User: The target is the ACAD9/ACADV-like C-terminal domain-containing protein from a Verrucomicrobiota bacterium.

Target sequence: MPVQGDQLRGHARQLGHLIRRFNFAVNRALITYREPILDMQLVQERIANAAMDLFASTCVLSRLDGEIQFARRNGDAAAPDHSAANLFLRQSFRRIRGFLAGLTNNDDKSVLATADSCLVEPHS

Starting nanobody, numbered sequentially along its chain: QVQLVESGGGSVQPGESLRLSCQASGRDASMNIWAWYRQAPGKQRELVARIFRNGEARYGDSAWGRFTISRDNTRNTVYLQMTSLNVEDTAVYYCNGFKFNLGRPFIFQFYWGRGTQVTVSS

All structures and binding outcomes here are computed predictions, not experimental measurements.

What does changing the binder's Arg50 to Leu and Phe52 to Ser do to its affinity for the target?

Reply: It lowers predicted affinity sharply. In CDR2, Arg50 forms a salt bridge with target Glu45 and a hydrogen bond with Asn49, while binder Phe52 rests against target Gln41, Gln44 and Glu45. Without that charge and ring, the variant has no reliable binding pose. The starting design remains the running best.

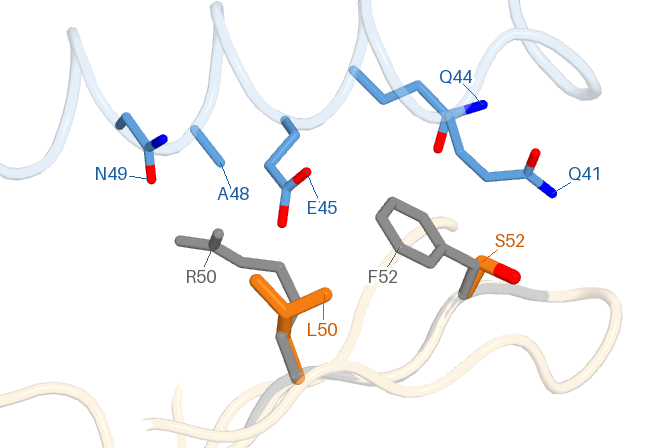
Arg50 to Leu and Phe52 to Ser are overlaid on the earlier pose near target Gln44, Glu45 and Asn49, with old side chains gray, new ones orange and target residues blue. Each close-up shows one of several predicted models, with close polar atoms joined by dashes; the description keeps to bonds found in a majority of the models.

User: Is this binder improved by Ile33 to Tyr?

Reply: It appears so; predicted binding improves. This CDR1 side chain shifts from target Gln44 to Ala48, and binder Asn32 gains hydrogen bonds to target Gln44 and the Leu38 backbone. These may outweigh the packing lost at target Ala51 and Met52. This variant becomes the running best.

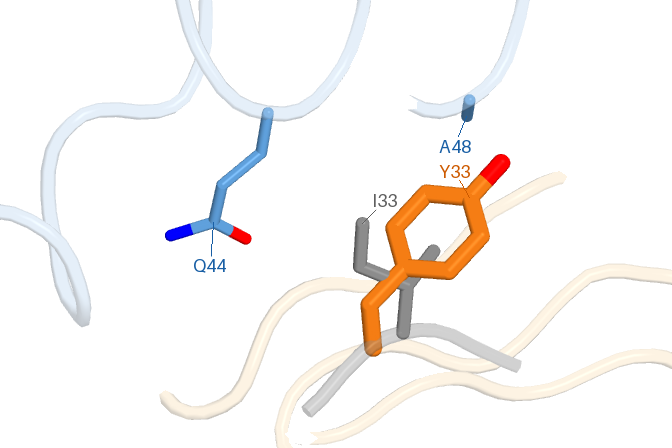
Ile33 to Tyr is shown with target Gln44 and Ala48.

User: What is the net effect on binding of changing Leu102 to Gln in the running best?

Reply: A large predicted loss. This CDR3 leucine lies against target Arg34, Glu35 and Leu38. The variant cannot be placed reliably, perhaps because a polar amide suits the carbon-rich parts of those side chains poorly.

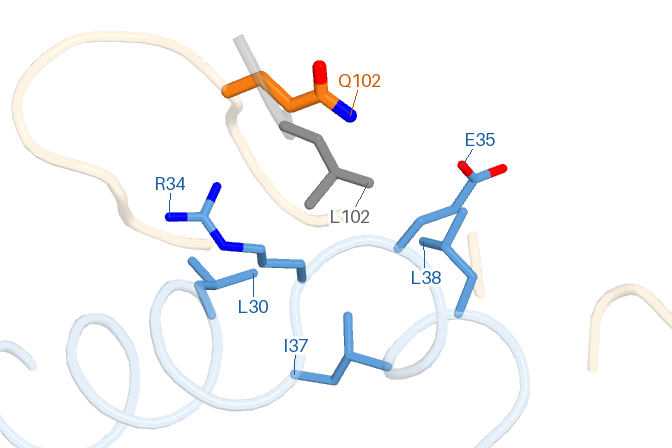
Leu102 to Gln is overlaid on the earlier pose near target Arg34, Glu35 and Leu38.

User: Is the variant with Phe106 to Leu and Phe108 to Ile an improvement or a regression?

Reply: A predicted improvement. In CDR3, Leu106 still meets target Leu30 and Ile31, while Ile108 keeps target Val26 but gives up Phe22 and Ile47. Binder Phe110 picks those up, suggesting that smaller neighbors make room for its ring. Although binder Arg50 loses its salt bridge and Phe100 loses target Ile47, both substitutions join the running best.

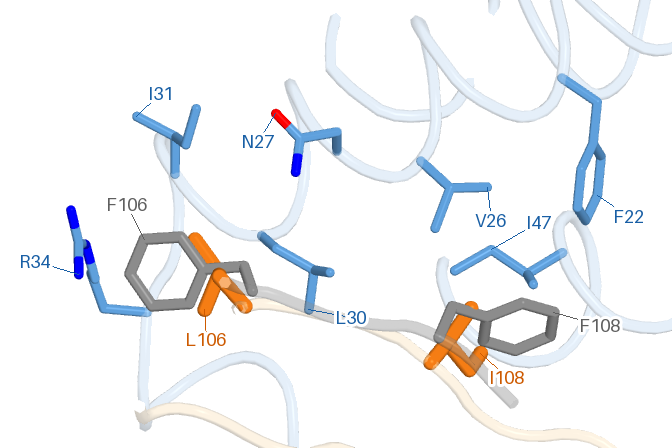
Phe106 to Leu and Phe108 to Ile are shown with target Phe22, Val26, Leu30 and Ile31.

User: Tell me whether Phe52 to Gln with Phe98 to Gln leaves the nanobody binding better or worse.

Reply: Far worse, by prediction. Both rings contact target Gln44, and with amides replacing them no dependable pose emerges. The effects of the two substitutions cannot be separated here.

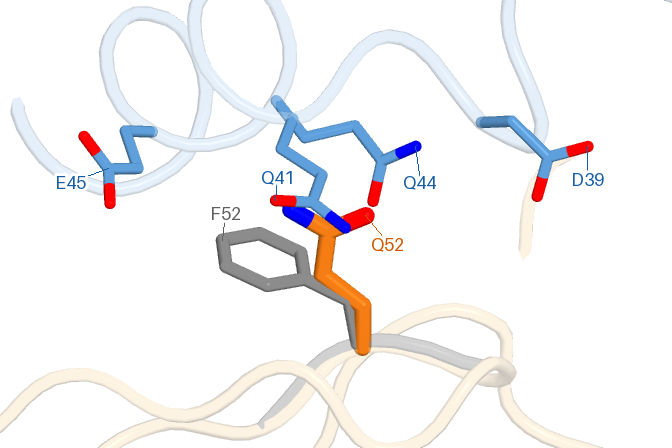
Phe52 to Gln is overlaid on the earlier pose near target Gln41, Gln44 and Glu45.

User: What does Phe52 to Leu do to the binder's affinity?

Reply: It greatly lowers expected affinity. Leucine is still hydrophobic, yet the binder's placement becomes uncertain. Target Gln41, Gln44 and Glu45 may need a broad, flat ring to lie against.

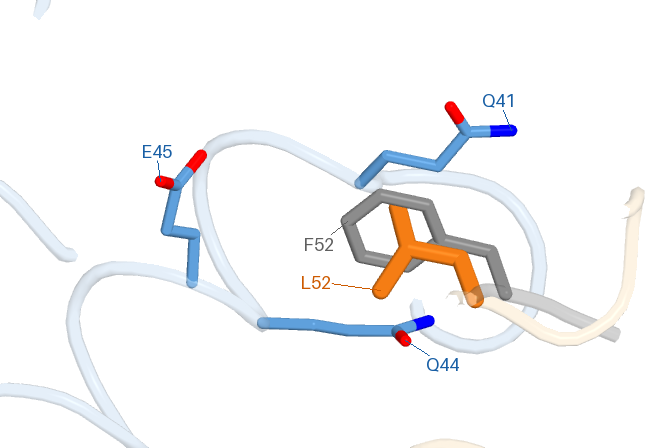
Phe52 to Leu is shown with target Gln41, Gln44 and Glu45.

User: Is the binder improved by Phe98 to Tyr with Phe100 to Leu?

Reply: It appears not; modelled binding worsens greatly. In CDR3, Tyr98 adds a hydrogen bond to the target's Gln44 backbone, but the smaller Leu100 no longer reaches target Ile37. Binder Asn32 also loses its hold on target Leu38 and Gln44. The new bond apparently cannot compensate.

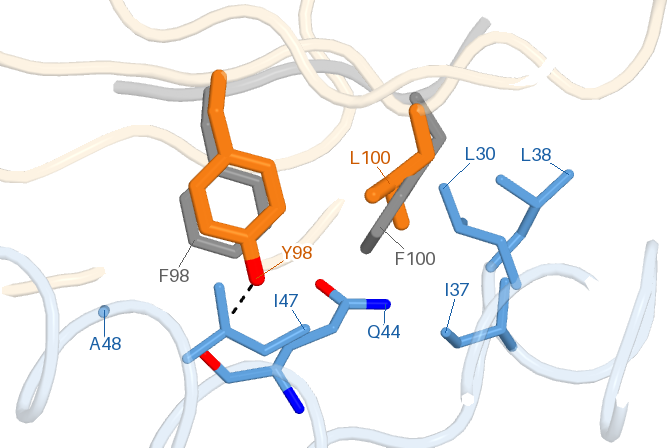
Phe98 to Tyr and Phe100 to Leu are shown with target Ile37, Leu38 and Gln44.

User: What is the net effect of Tyr33 to Glu and Arg50 to Asn in the running best?

Reply: A large loss in predicted binding. The original residues touch target Ala48, Glu45 and Asn49, and the variant has no trustworthy pose. Adding a negative charge while removing a positive one may be unfavorable near target Glu45.

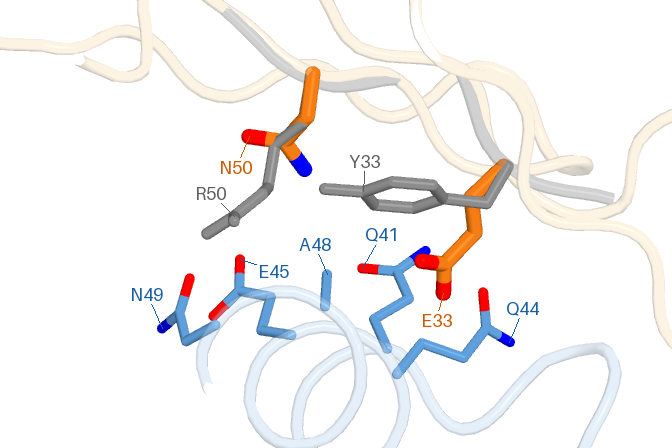
Tyr33 to Glu and Arg50 to Asn are overlaid on the earlier pose near target Glu45, Ala48 and Asn49.

User: Is the variant with Tyr33 to Phe and Arg53 to Ser an improvement or a regression?

Reply: A large predicted regression. Phe33 keeps target Ala48 and adds Gln44, but Ser53 in CDR2 loses arginine's salt bridge to target Asp39 and only grazes Leu38. Binder Asn32 also loses its hydrogen bonds. Either substitution could contribute.

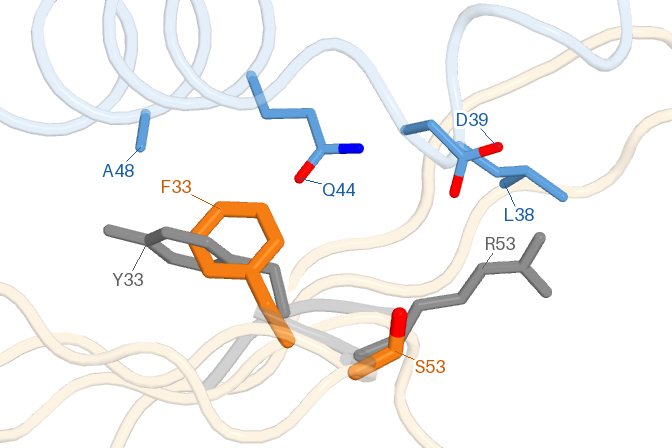
Tyr33 to Phe and Arg53 to Ser are shown with target Leu38, Asp39, Gln44 and Ala48.

User: Tell me whether Tyr33 to Thr with Leu106 to Met leaves the nanobody binding better or worse.

Reply: Neither; predicted binding is about equal. Thr33 trades packing against target Ala48 for a hydrogen bond to Gln44, and Met106 adds target Arg34, which binder Leu102 loses. Binder Arg50 also loses its contacts. Gains and losses may cancel, and the running best is unchanged.

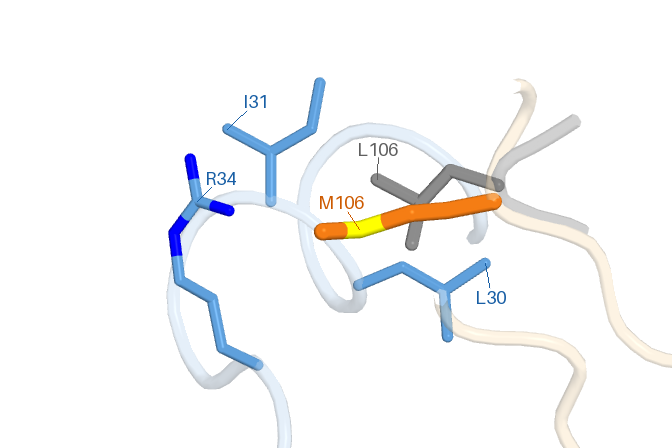
Leu106 to Met is shown with target Leu30, Ile31 and Arg34.

User: What do Arg50 to Lys and Leu102 to Trp do to the binder's affinity?

Reply: They lower computed affinity steeply. Lys50 makes a salt bridge with target Glu45 but loses the bond to Asn49. Trp102 gains target Leu30 and Ile37 but leaves Leu38, whose backbone also loses its bond to binder Asn32. The disruption around target Leu38 may outweigh the additions.

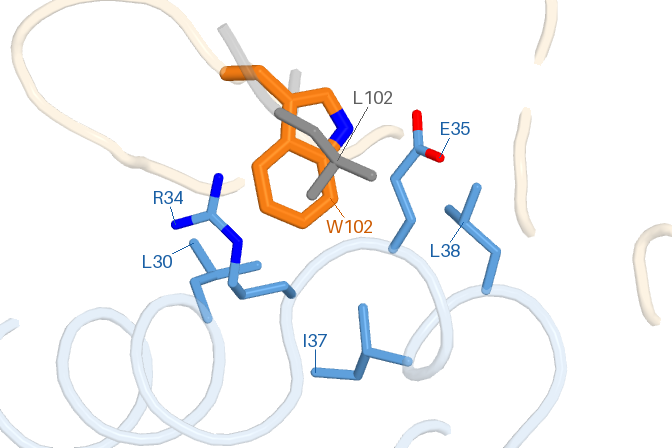
Leu102 to Trp is shown with target Leu30, Ile37 and Leu38.

User: Is the binder improved by Phe100 to His with Leu102 to Ala?

Reply: It appears not; predicted binding is far weaker. Phe100 covers target Leu30, Ile37 and Leu38, with binder Leu102 alongside. No reliable pose remains, plausibly because a polar ring and a methyl group cover this hydrophobic patch poorly.

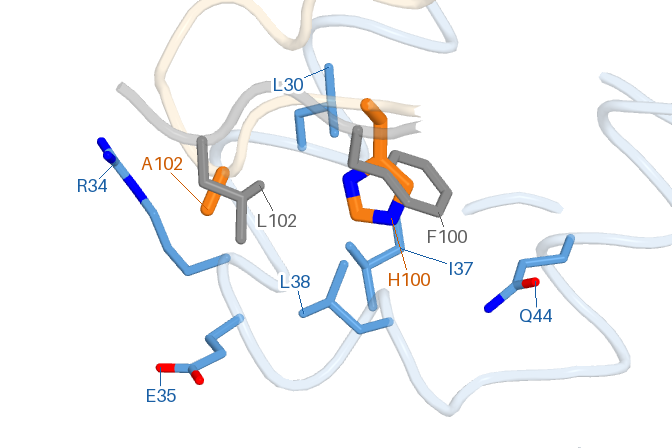
Phe100 to His and Leu102 to Ala are overlaid on the earlier pose near target Leu30, Ile37 and Leu38.

User: What is the net effect of Asn32 to Tyr and Arg50 to Asn in the running best?

Reply: A large predicted loss. Tyr32 still touches target Leu38 but lacks asparagine's hydrogen bonds, while Asn50 bonds to target Glu45 instead of Asn49. The small amide at binder position 32 may fit better, though this pair does not isolate it.

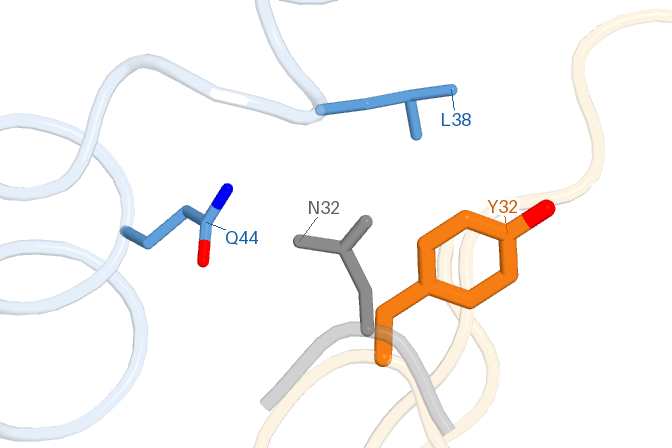
Asn32 to Tyr is shown with target Leu38 and Gln44.

User: Is the variant with only Arg53 to Ser an improvement or a regression?

Reply: A severe predicted regression, with no dependable pose. Serine is short and uncharged, so this suggests that arginine's salt bridge to target Asp39, its packing against Leu38, or both are important.

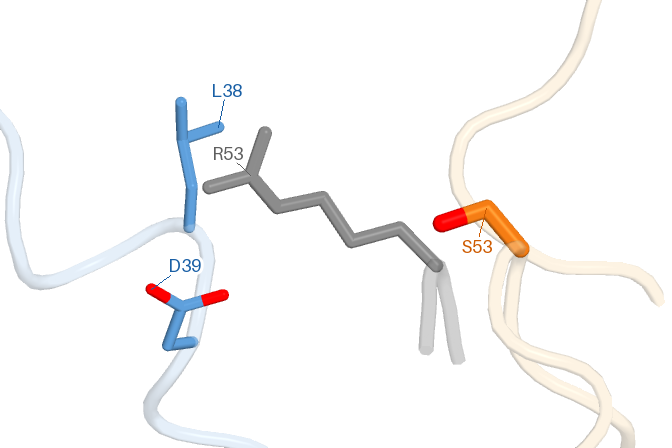
Arg53 to Ser is shown with target Leu38 and Asp39.

User: Tell me whether Phe52 to Ile leaves the nanobody binding better or worse.

Reply: Much worse in the prediction, and its placement is uncertain. Like leucine, branched isoleucine seems unable to replace the ring against target Gln41, Gln44 and Glu45.

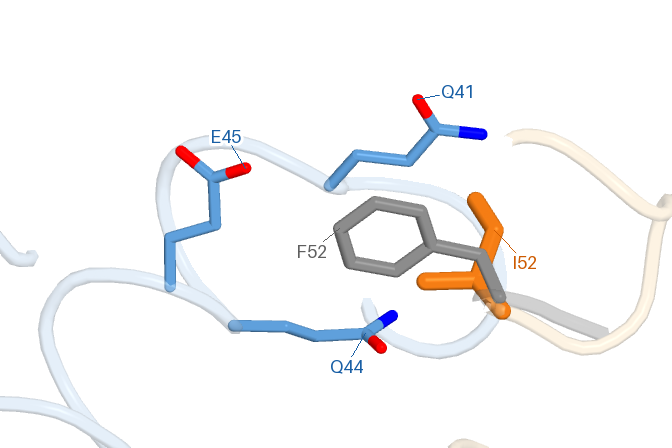
Phe52 to Ile is overlaid on the earlier pose near target Gln41, Gln44 and Glu45.

User: What do Asn54 to Thr and Phe110 to Gln do to the binder's affinity?

Reply: They sharply reduce predicted affinity. Asn54 in CDR2 hydrogen-bonds to target Gln41, and Phe110 in CDR3 covers target Phe22, Ile47 and Ala51. Glutamine probably suits that nonpolar patch poorly, but with paired substitutions and no reliable pose, the cause is unresolved.

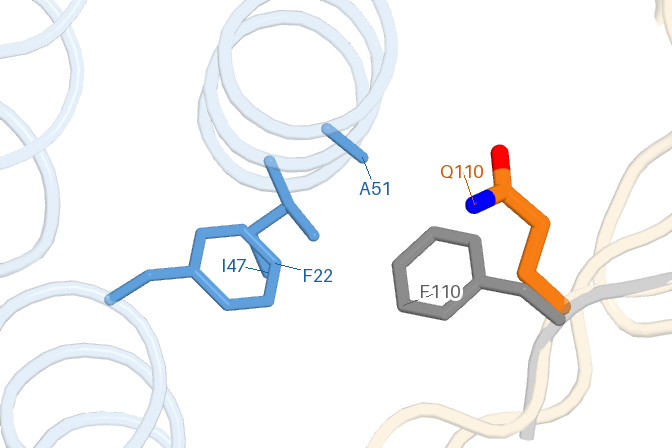
Phe110 to Gln is overlaid on the earlier pose near target Phe22, Ile47 and Ala51.

User: Is the binder improved by Phe52 to Ser alone?

Reply: It appears not; modelled binding falls steeply and no convincing pose emerges. Serine is probably too small to span target Gln41, Gln44 and Glu45 as the ring does.

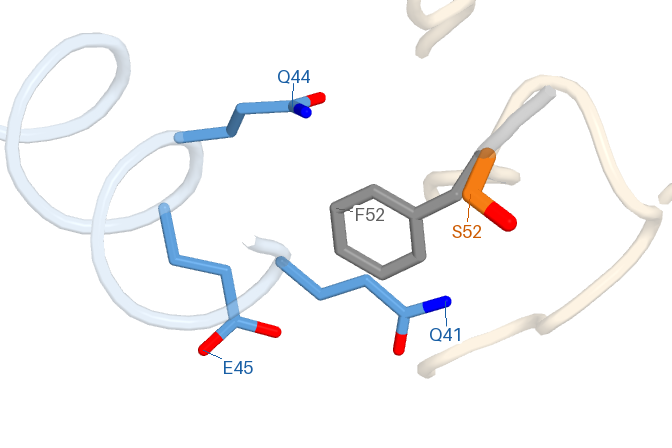
Phe52 to Ser is overlaid on the earlier pose near target Gln41, Gln44 and Glu45.

User: Which design is best overall, and what does this target want from a binder?

Reply: The best carries Ile33 to Tyr, Phe106 to Leu and Phe108 to Ile. It is predicted to bind far better than the start, with a confidently modelled interface.

Its sequence: QVQLVESGGGSVQPGESLRLSCQASGRDASMNYWAWYRQAPGKQRELVARIFRNGEARYGDSAWGRFTISRDNTRNTVYLQMTSLNVEDTAVYYCNGFKFNLGRPLIIQFYWGRGTQVTVSS

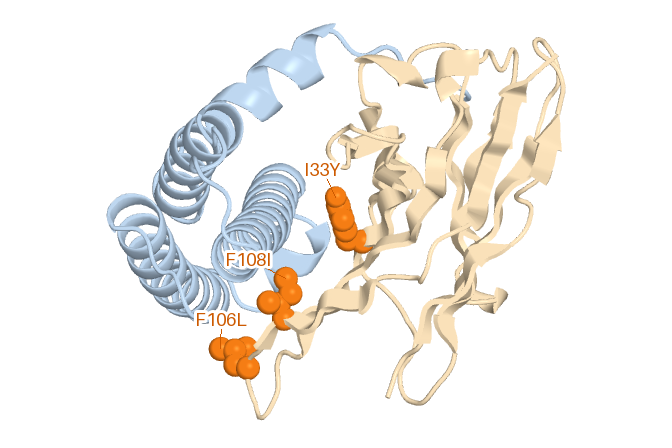
The final complex shows the target in pale blue and the binder in pale orange, with substituted side chains as orange spheres.

The predictions favor hydrophobic CDR3 side chains against the target's helices: Phe100 and Leu102 around target Leu38, and Phe110 on target Phe22, Ile47 and Ala51. At binder positions 106 and 108, leucine and isoleucine together are preferred to two phenylalanines.

On the more polar surface, single substitutions support the binder's Phe52 ring against target Gln41, Gln44 and Glu45, the long, positive Arg53 beside target Asp39, and Tyr33 at target Ala48. Binder Asn32's hydrogen bonds also look worth preserving, though that evidence is indirect. Binder Arg50's role is less certain, since it never changes alone.

The predictions disfavor aliphatic or polar replacements for the binder's Phe52, serine at 53 and glutamine at 102. An added hydrogen bond or salt bridge is no guarantee of better predicted binding when existing contacts are lost with it.